Mutating a minibinder against a phosphoribosylglycinamide synthetase domain

The target is a phosphoribosylglycinamide synthetase N-terminal domain-containing protein from Bacillaceae.

Target sequence: MNVLIIGRGGREHTIAWKVNQSELVSQVFVAPGNDGMTDAAKLVPIDEGDHESLIRFAKRKRNRLNHCRSRGSFNRRCR

Starting binder sequence: DFLTLNFPKGATMAERAYRLVQLFKKTESPRIKKLIIELARFASDMAVKEEPGRAGEILAKKAEDMDYVLNN

Backbone model:
């Protein structure tokens, strides 16, 4: 599964680090995070106050992954 | 599966563990529940180190109870 963590602080890094170690987790994203977190997560350049952009990001990642995995074939956006 | 974790700005590890306990109750997916338990245990242990006292210990116990419920 994929995980999005919202924030930029040391506790977000600590949680991202722990999440990344789980066998259940494929990819960790942090929004906005900081450059020190790149060993544990991919940074997403969206401010934690930008709720609209965060919601869109989460929906797009969920929809794209579900379509690709569930259908097992081509989706125009997955290309 | 996709999980979003959004804690209040400046939230302590105890506050994060508490929110993970509440998220466990609202989550139906067993795989997501299992990850929540792993994180709740971790956050509770860290909370004990940040703020020695009963709050972290209570939250660690709740995480163990959640693990028992999920596996039994």
């Amino acid at each position: 599964m994929n995980v999005l963590i919202i924030g930029r602080g040391g506790r977000e890094h600590t949680i991202a680090w722990k999440v990344n170690q789980s066998e259940l987790v494929s990819q960790v994203f942090v929004a906005p995070g900081n450059d020190g977190m790149t060993d544990a997560a991919k940074l997403v350049p969206i401010d934690e106050g930008d709720h609209e952009s965060l919601i869109r990001f989460a929906k797009r990642k969920r929809n794209r992954l579900n379509h690709c995995r569930s259908r097992g074939s081509f989706n125009r956006r997955c290309r | 599966d996709f999980l979003t974790l959004n804690f209040p700005k400046g939230a302590t590890m105890a506050e994060r563990a508490y929110r993970l306990v509440q998220l466990f109750k609202k989550t139906e997916s067993p795989r997501i529940k299992k990850l929540i338990i792993e994180l709740a245990r971790f956050a509770s242990d860290m909370a004990v180190k940040e703020e020695p006292g009963r709050a972290g210990e209570i939250l660690a116990k709740k995480a163990e109870d959640m693990d028992y419920v999920l596996n039994n």

Every structure and outcome here is a model's prediction, plausible but untested by experiment.

1. Problem: In the starting binder's strand, F2 rests against target N2, L4, A58 and K61, and T4 against target L4 and I6. Is F2M+T4I predicted to be harmful or helpful? Solution: Helpful, apparently. M2 keeps the old partners and adds target V3 and R62, while I4 touches target L4 and A58. Flexible methionine may fit better than a rigid ring, and isoleucine suits both a strand and nonpolar neighbours, though either mutation could be responsible. This design becomes the parent, the best so far, on which further mutations are made.

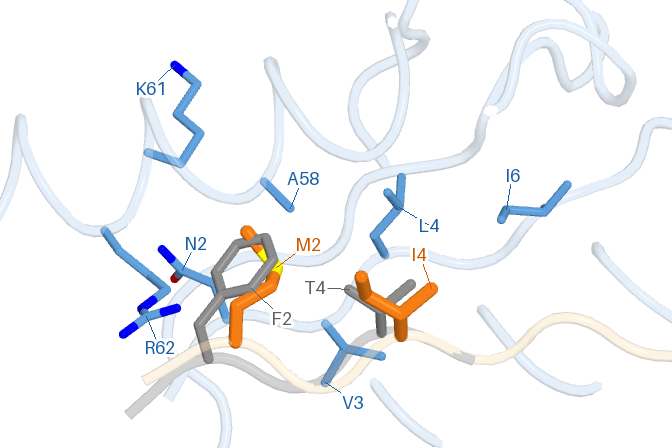
F2M+T4I near target N2, V3, L4, I6, A58, K61 and R62, with old side chains gray, new ones orange and target residues blue. Only one of the repeated predictions is pictured each time, with dashes for its possible hydrogen bonds; the text goes by what most predictions agree on, which may be fewer bonds.

2. Problem: Binder R19, in the first helix, and A63 and V69, in the third, have no lasting contact with the target. How does the predicted binding of R19E+A63K+V69L compare with the parent's? Solution: It is weaker. The new residues also stay clear of the target, and binder I4 loses target A58. Any effect is presumably indirect, and the parent stays.

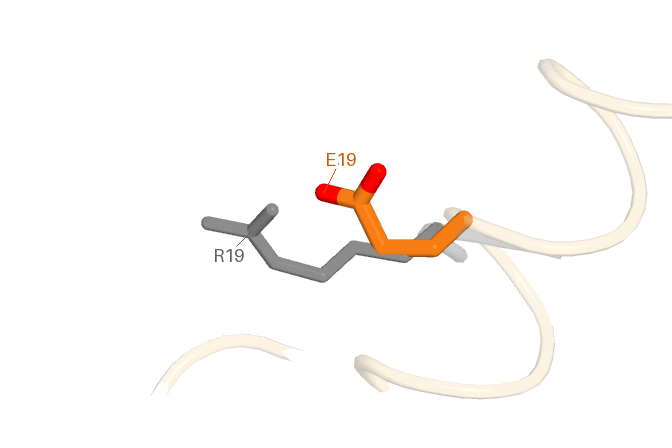
R19E, with no target residue close enough to draw.

3. Problem: Binder A55, also in the third helix, lies off the interface like R19 and V69. If we swap in R19E+A55K+V69L, does the modelled binder hold on any differently? Solution: Yes, its predicted hold loosens. None of the replacements settles against the target, so the contacts do not explain the decline. The mutations are dropped.

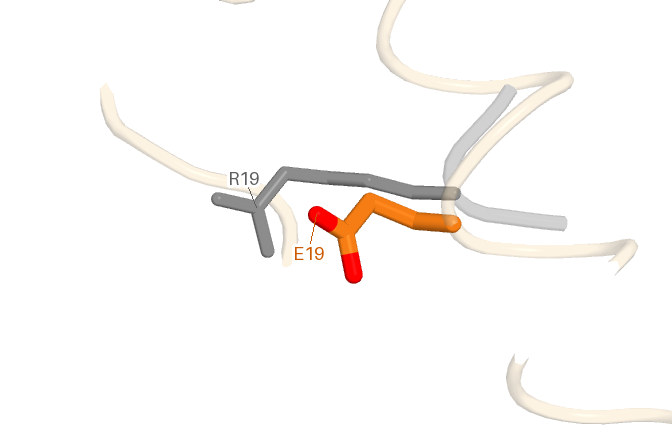
R19E, with no target residue within drawing range.

4. Problem: Binder I4 lies against target L4 and A58, and K34, in the binder's second helix, against the target's loop residue L24. What does I4F+K34W do to predicted affinity? Solution: It lowers it. F4 keeps the same partners, but W34 only grazes target L24. Binder M2 also loses target R62, and binder E38 loses its hydrogen bond to target S22. One or both rings may fit awkwardly and disturb nearby contacts. The parent stays.

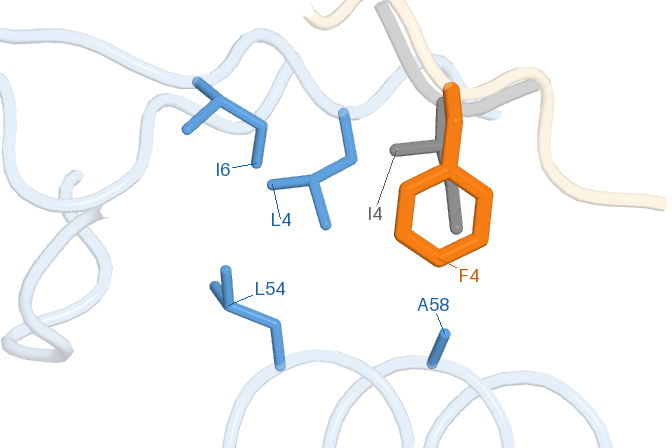
I4F beside target L4, I6, L54 and A58.

5. Problem: Binder I4 touches target L4 and A58, while F42, in the second helix, covers T14, W17 and K18 on a target helix. What does I4V+F42L do to modelled binding? Solution: It weakens it. V4 touches target L4 and I6, and L42 keeps target T14 and K18 but misses W17. Binder M2, M13 and L35 also lose target R62, I15 and V25, respectively. Both replacements are smaller and probably fill the interface less well. Neither is kept.

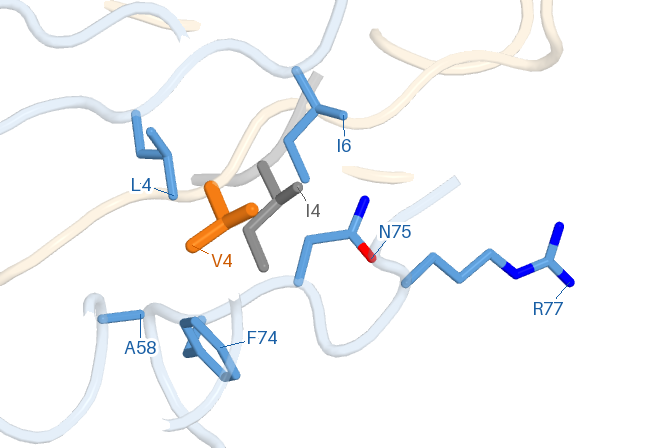
I4V with target L4, I6, A58, F74, N75 and R77.

6. Problem: Binder M2 touches target N2, V3, L4, A58, K61 and R62. Its loop residue T12 just brushes target R11, and D45, in the second helix, has no regular partner. Would M2F+T12S+D45K be expected to bind less well than the parent? Solution: Yes, less well in the prediction. F2 gains target F29 but gives up V3 and R62, while S12 and K45 remain peripheral. The ring may suit this site less than a flexible chain, although the other mutations could contribute. The parent stays.

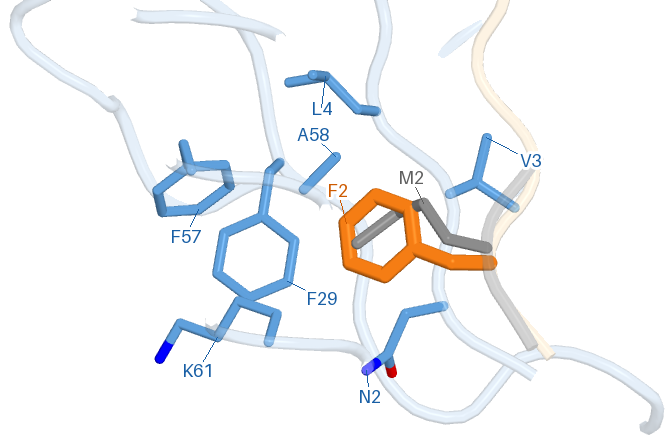
M2F among target N2, V3, L4, F29, F57, A58 and K61.

7. Problem: Neither binder R19 nor G56, in the third helix, consistently touches the target. Is R19E+G56K predicted to be harmful or helpful? Solution: Harmful, apparently. E19 and K56 find no target partner either. Lysine generally favors a helix more than glycine does, but no net benefit appears, and the contacts offer no reason. The pair is set aside.

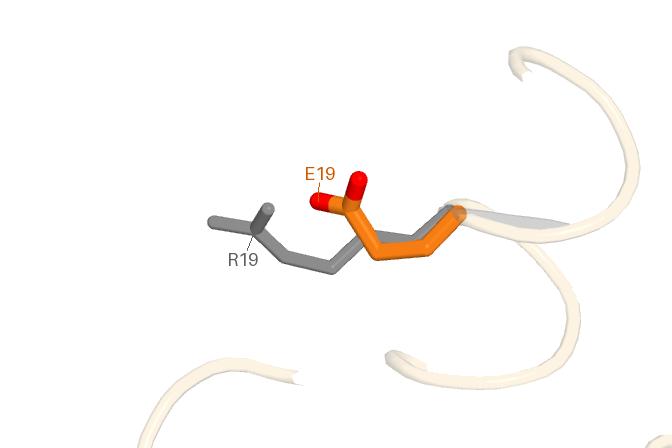
R19E, with no target residue near enough to show.

8. Problem: Binder R19 and A63 both sit away from the interface. How does R19E+A63K compare with the parent in predicted binding? Solution: It binds more weakly in the model. The new side chains make no stable target contact, while binder M2 loses target R62 and I4 loses target A58. This pair thus falls short with or without V69L, and the parent stays.

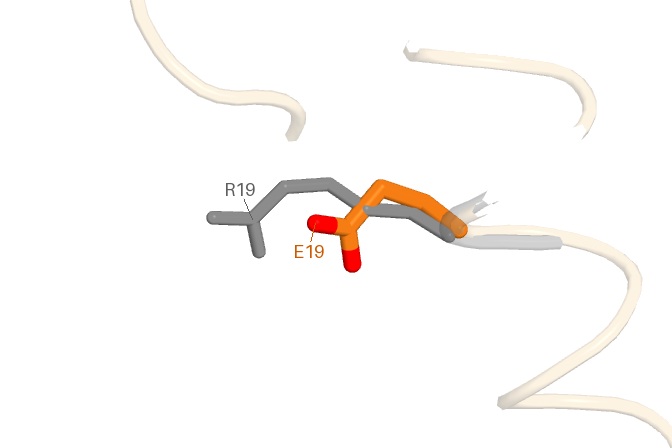
R19E, shown without target residues because none is close enough.

9. Problem: Binder R19, A55 and A63 all lack a steady target partner. If we swap in R19E+A55K+A63K, does the modelled binder hold on any differently? Solution: Yes, it is predicted to hold on better. E19, K55 and K63 still make no lasting target contact, so the interface does not explain the gain. Only A55K separates this from design 8, yet that mutation was also in the unsuccessful design 3, so its benefit seems to depend on context. All three mutations enter the new parent.

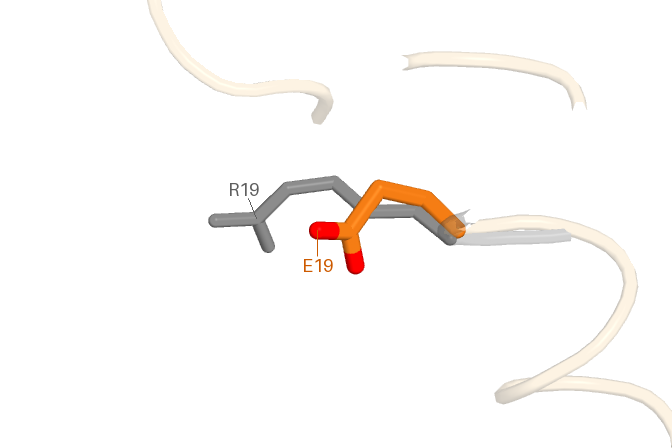
R19E, with the target too distant for any residue to be drawn.

10. Problem: Binder L3 makes backbone hydrogen bonds with N2 and L4 of the target's strand. In this parent, I4 touches target L4 and I6, and the loop residue F7 touches target I15. What does L3H+I4K+F7S do to predicted affinity? Solution: It lowers it sharply. The model cannot place the binder reliably, so no new contacts can be described. Putting polar or charged groups in place of these hydrophobic side chains probably removes the packing that supports the paired strands. The parent stays.

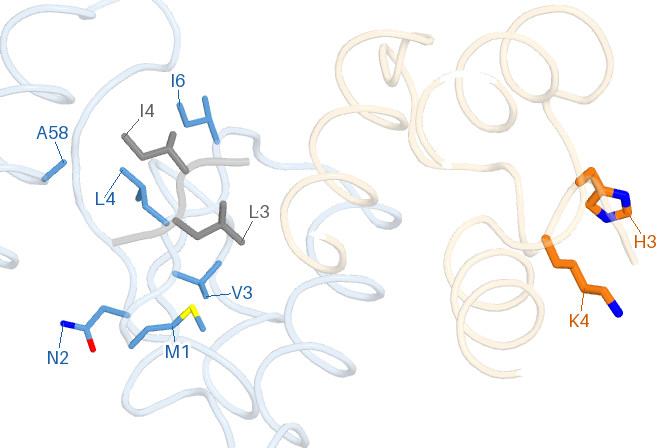
I4K and L3H, laid onto the parent's pose, near target M1, N2, V3, L4, I6 and A58.

11. Problem: Binder M2 now touches target N2, V3, L4, A58 and K61, while Q22, in the first helix, has no steady partner. What does M2F+Q22E do to modelled binding? Solution: It weakens it. The binder shifts, F2 trades target A58 for F29, and E22 stays off the interface. A second decline involving M2F suggests the ring fits less well here, though it is never tested alone. Neither mutation is kept.

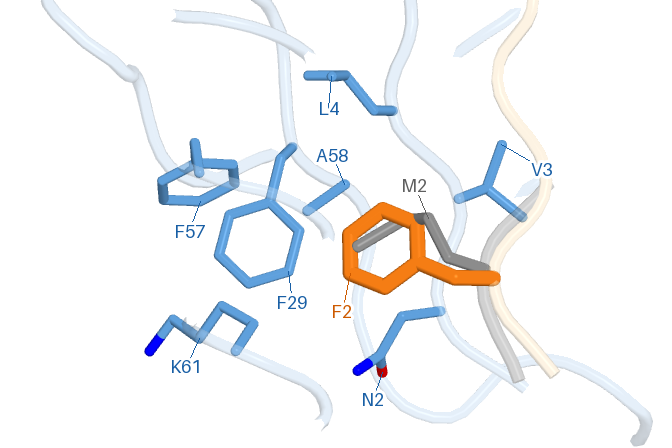
M2F beside target N2, V3, L4, F29, F57, A58 and K61.

12. Problem: Binder M2 bridges the target's strand and its helix residues A58 and K61. A11, in a binder loop, skims target R11, and M46, in the second helix, skims target T14. Would M2S+A11W+M46L be expected to bind less well than the parent? Solution: Yes, predicted binding is far weaker. The binder moves, and S2 makes only glancing contact with target N2, R62 and N66. W11 and L46 remain as marginal as their predecessors. Small, polar serine probably cannot fill methionine's space, though the other mutations may share the blame. The parent stays.

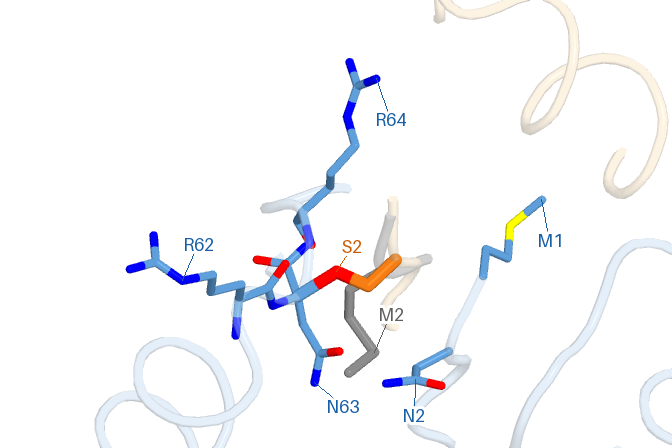
M2S, with the old binder laid onto the new pose, near target M1, N2, R62, N63 and R64.

13. Problem: Binder L3 pairs through its backbone with target N2 and L4. In the second helix, L39 meets target K18 and V19, and F42 meets target T14, W17 and K18. Is L3W+L39I+F42V predicted to be harmful or helpful? Solution: Harmful, apparently. W3 preserves the backbone bonds and touches target V3, which binder L5 loses. I39 exchanges target K18 for I15, and V42 retains only target K18. As in design 5, shrinking position 42 costs the contact with target W17, a plausible part of the decline. The mutations are dropped.

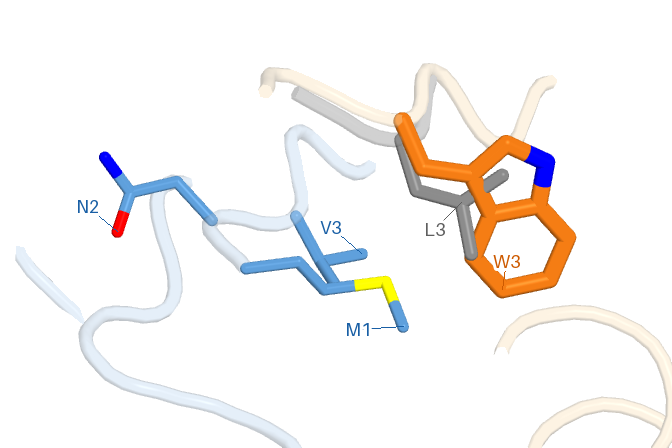
L3W beside target M1, N2 and V3.

14. Problem: Binder L5 packs against target V3 and I5 and makes backbone hydrogen bonds with target L4 and I6. In the following loop, binder N6 touches target I6, and in the second helix E38 hydrogen-bonds to target S22. How does the predicted binding of L5I+N6S+E38D compare with the parent's? Solution: It is weaker. The new isoleucine keeps the backbone bonds and target V3 but loses target I5, while S6 still touches target I6. D38 merely brushes target K18, probably being too short to reach S22. The pose shifts, with binder L39 gaining target I15 and K34 losing target L24. The parent stays.

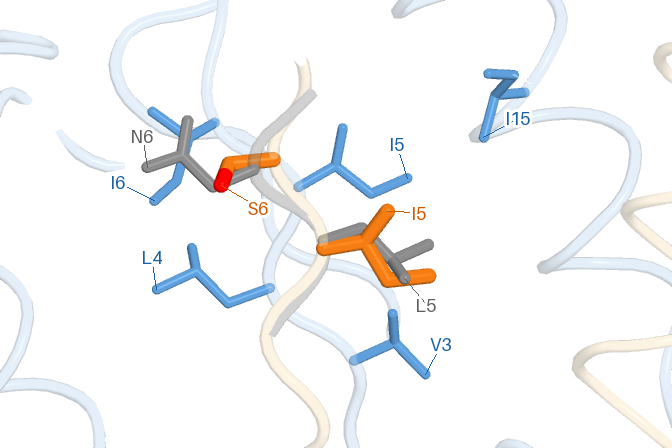
L5I+N6S near target V3, L4, I5, I6 and I15.

15. Problem: Binder M2 touches target N2, V3, L4, A58 and K61, whereas V69 lies off the interface. If we swap in M2L+V69L, does the modelled binder hold on any differently? Solution: Yes, its predicted grip improves. L2 keeps target N2, V3 and A58, gives up L4 and K61, and gains R62. Binder L69 has no steady target contact. Leucine may offer a compact nonpolar fit at position 2, and it generally suits a helix better than valine, so either mutation could help. This becomes the parent.

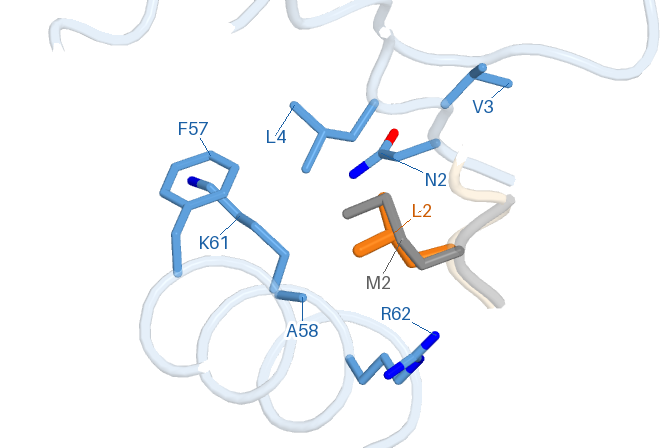
M2L among target N2, V3, L4, F57, A58, K61 and R62.

16. Problem: Binder T12 lightly touches target R11, while P30, in the second helix, and G56 have no regular target partner. What does T12S+P30K+G56K do to predicted affinity? Solution: It leaves it about the same. S12 still only grazes target R11, and neither lysine engages the target, which fits the lack of change. The parent is retained.

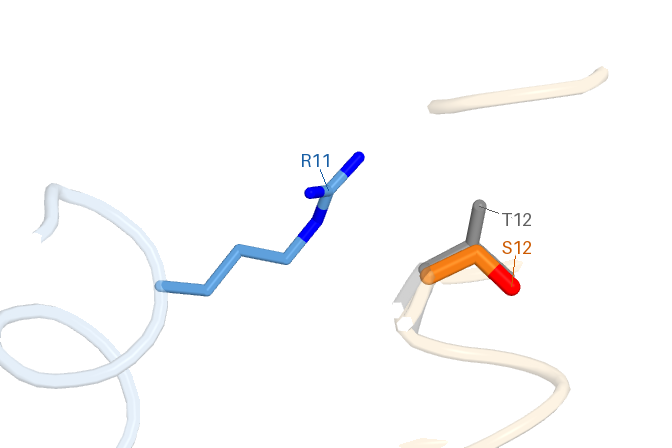
T12S beside target R11.

The best overall is design 15, which carries F2L+T4I+R19E+A55K+A63K+V69L relative to the start. It is predicted to bind far better than the starting binder, with a confidently modelled interface.

Final binder sequence: DLLILNFPKGATMAERAYELVQLFKKTESPRIKKLIIELARFASDMAVKEEPGRKGEILAKKKEDMDYLLNN

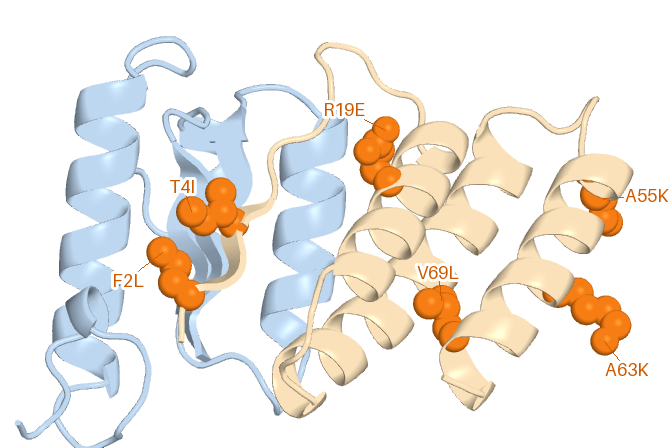
The whole final complex, with the target pale blue, the binder pale orange and side chains that differ from the start as orange spheres.

The predictions favor a binder strand whose backbone, at positions 1, 3 and 5, pairs with target N2, L4 and I6. They favor a medium-sized aliphatic side chain, leucine or methionine, at binder position 2, between the target's strand and A58. Isoleucine at position 4 covers target L4, and the retained L3, L5 and F7 keep this stretch hydrophobic.

The favored designs also keep binder M13 against target R11, T14 and I15, and F42 against target T14, W17 and K18. Binder I32, L35 and L39 supply nonpolar packing around target M1, V25 and V19, while K34 rests on target L24. For polar contacts, binder E38 reaches target S22, and binder R16 and E50 form salt bridges with target E12 and R11, respectively.

The predictions argue against polar replacements in the binder's strand, rings at positions 2 and 4, and shorter side chains at 38 and 42, although each was tested only alongside other mutations. Mutations away from the interface give mixed predicted results and are best judged as whole combinations.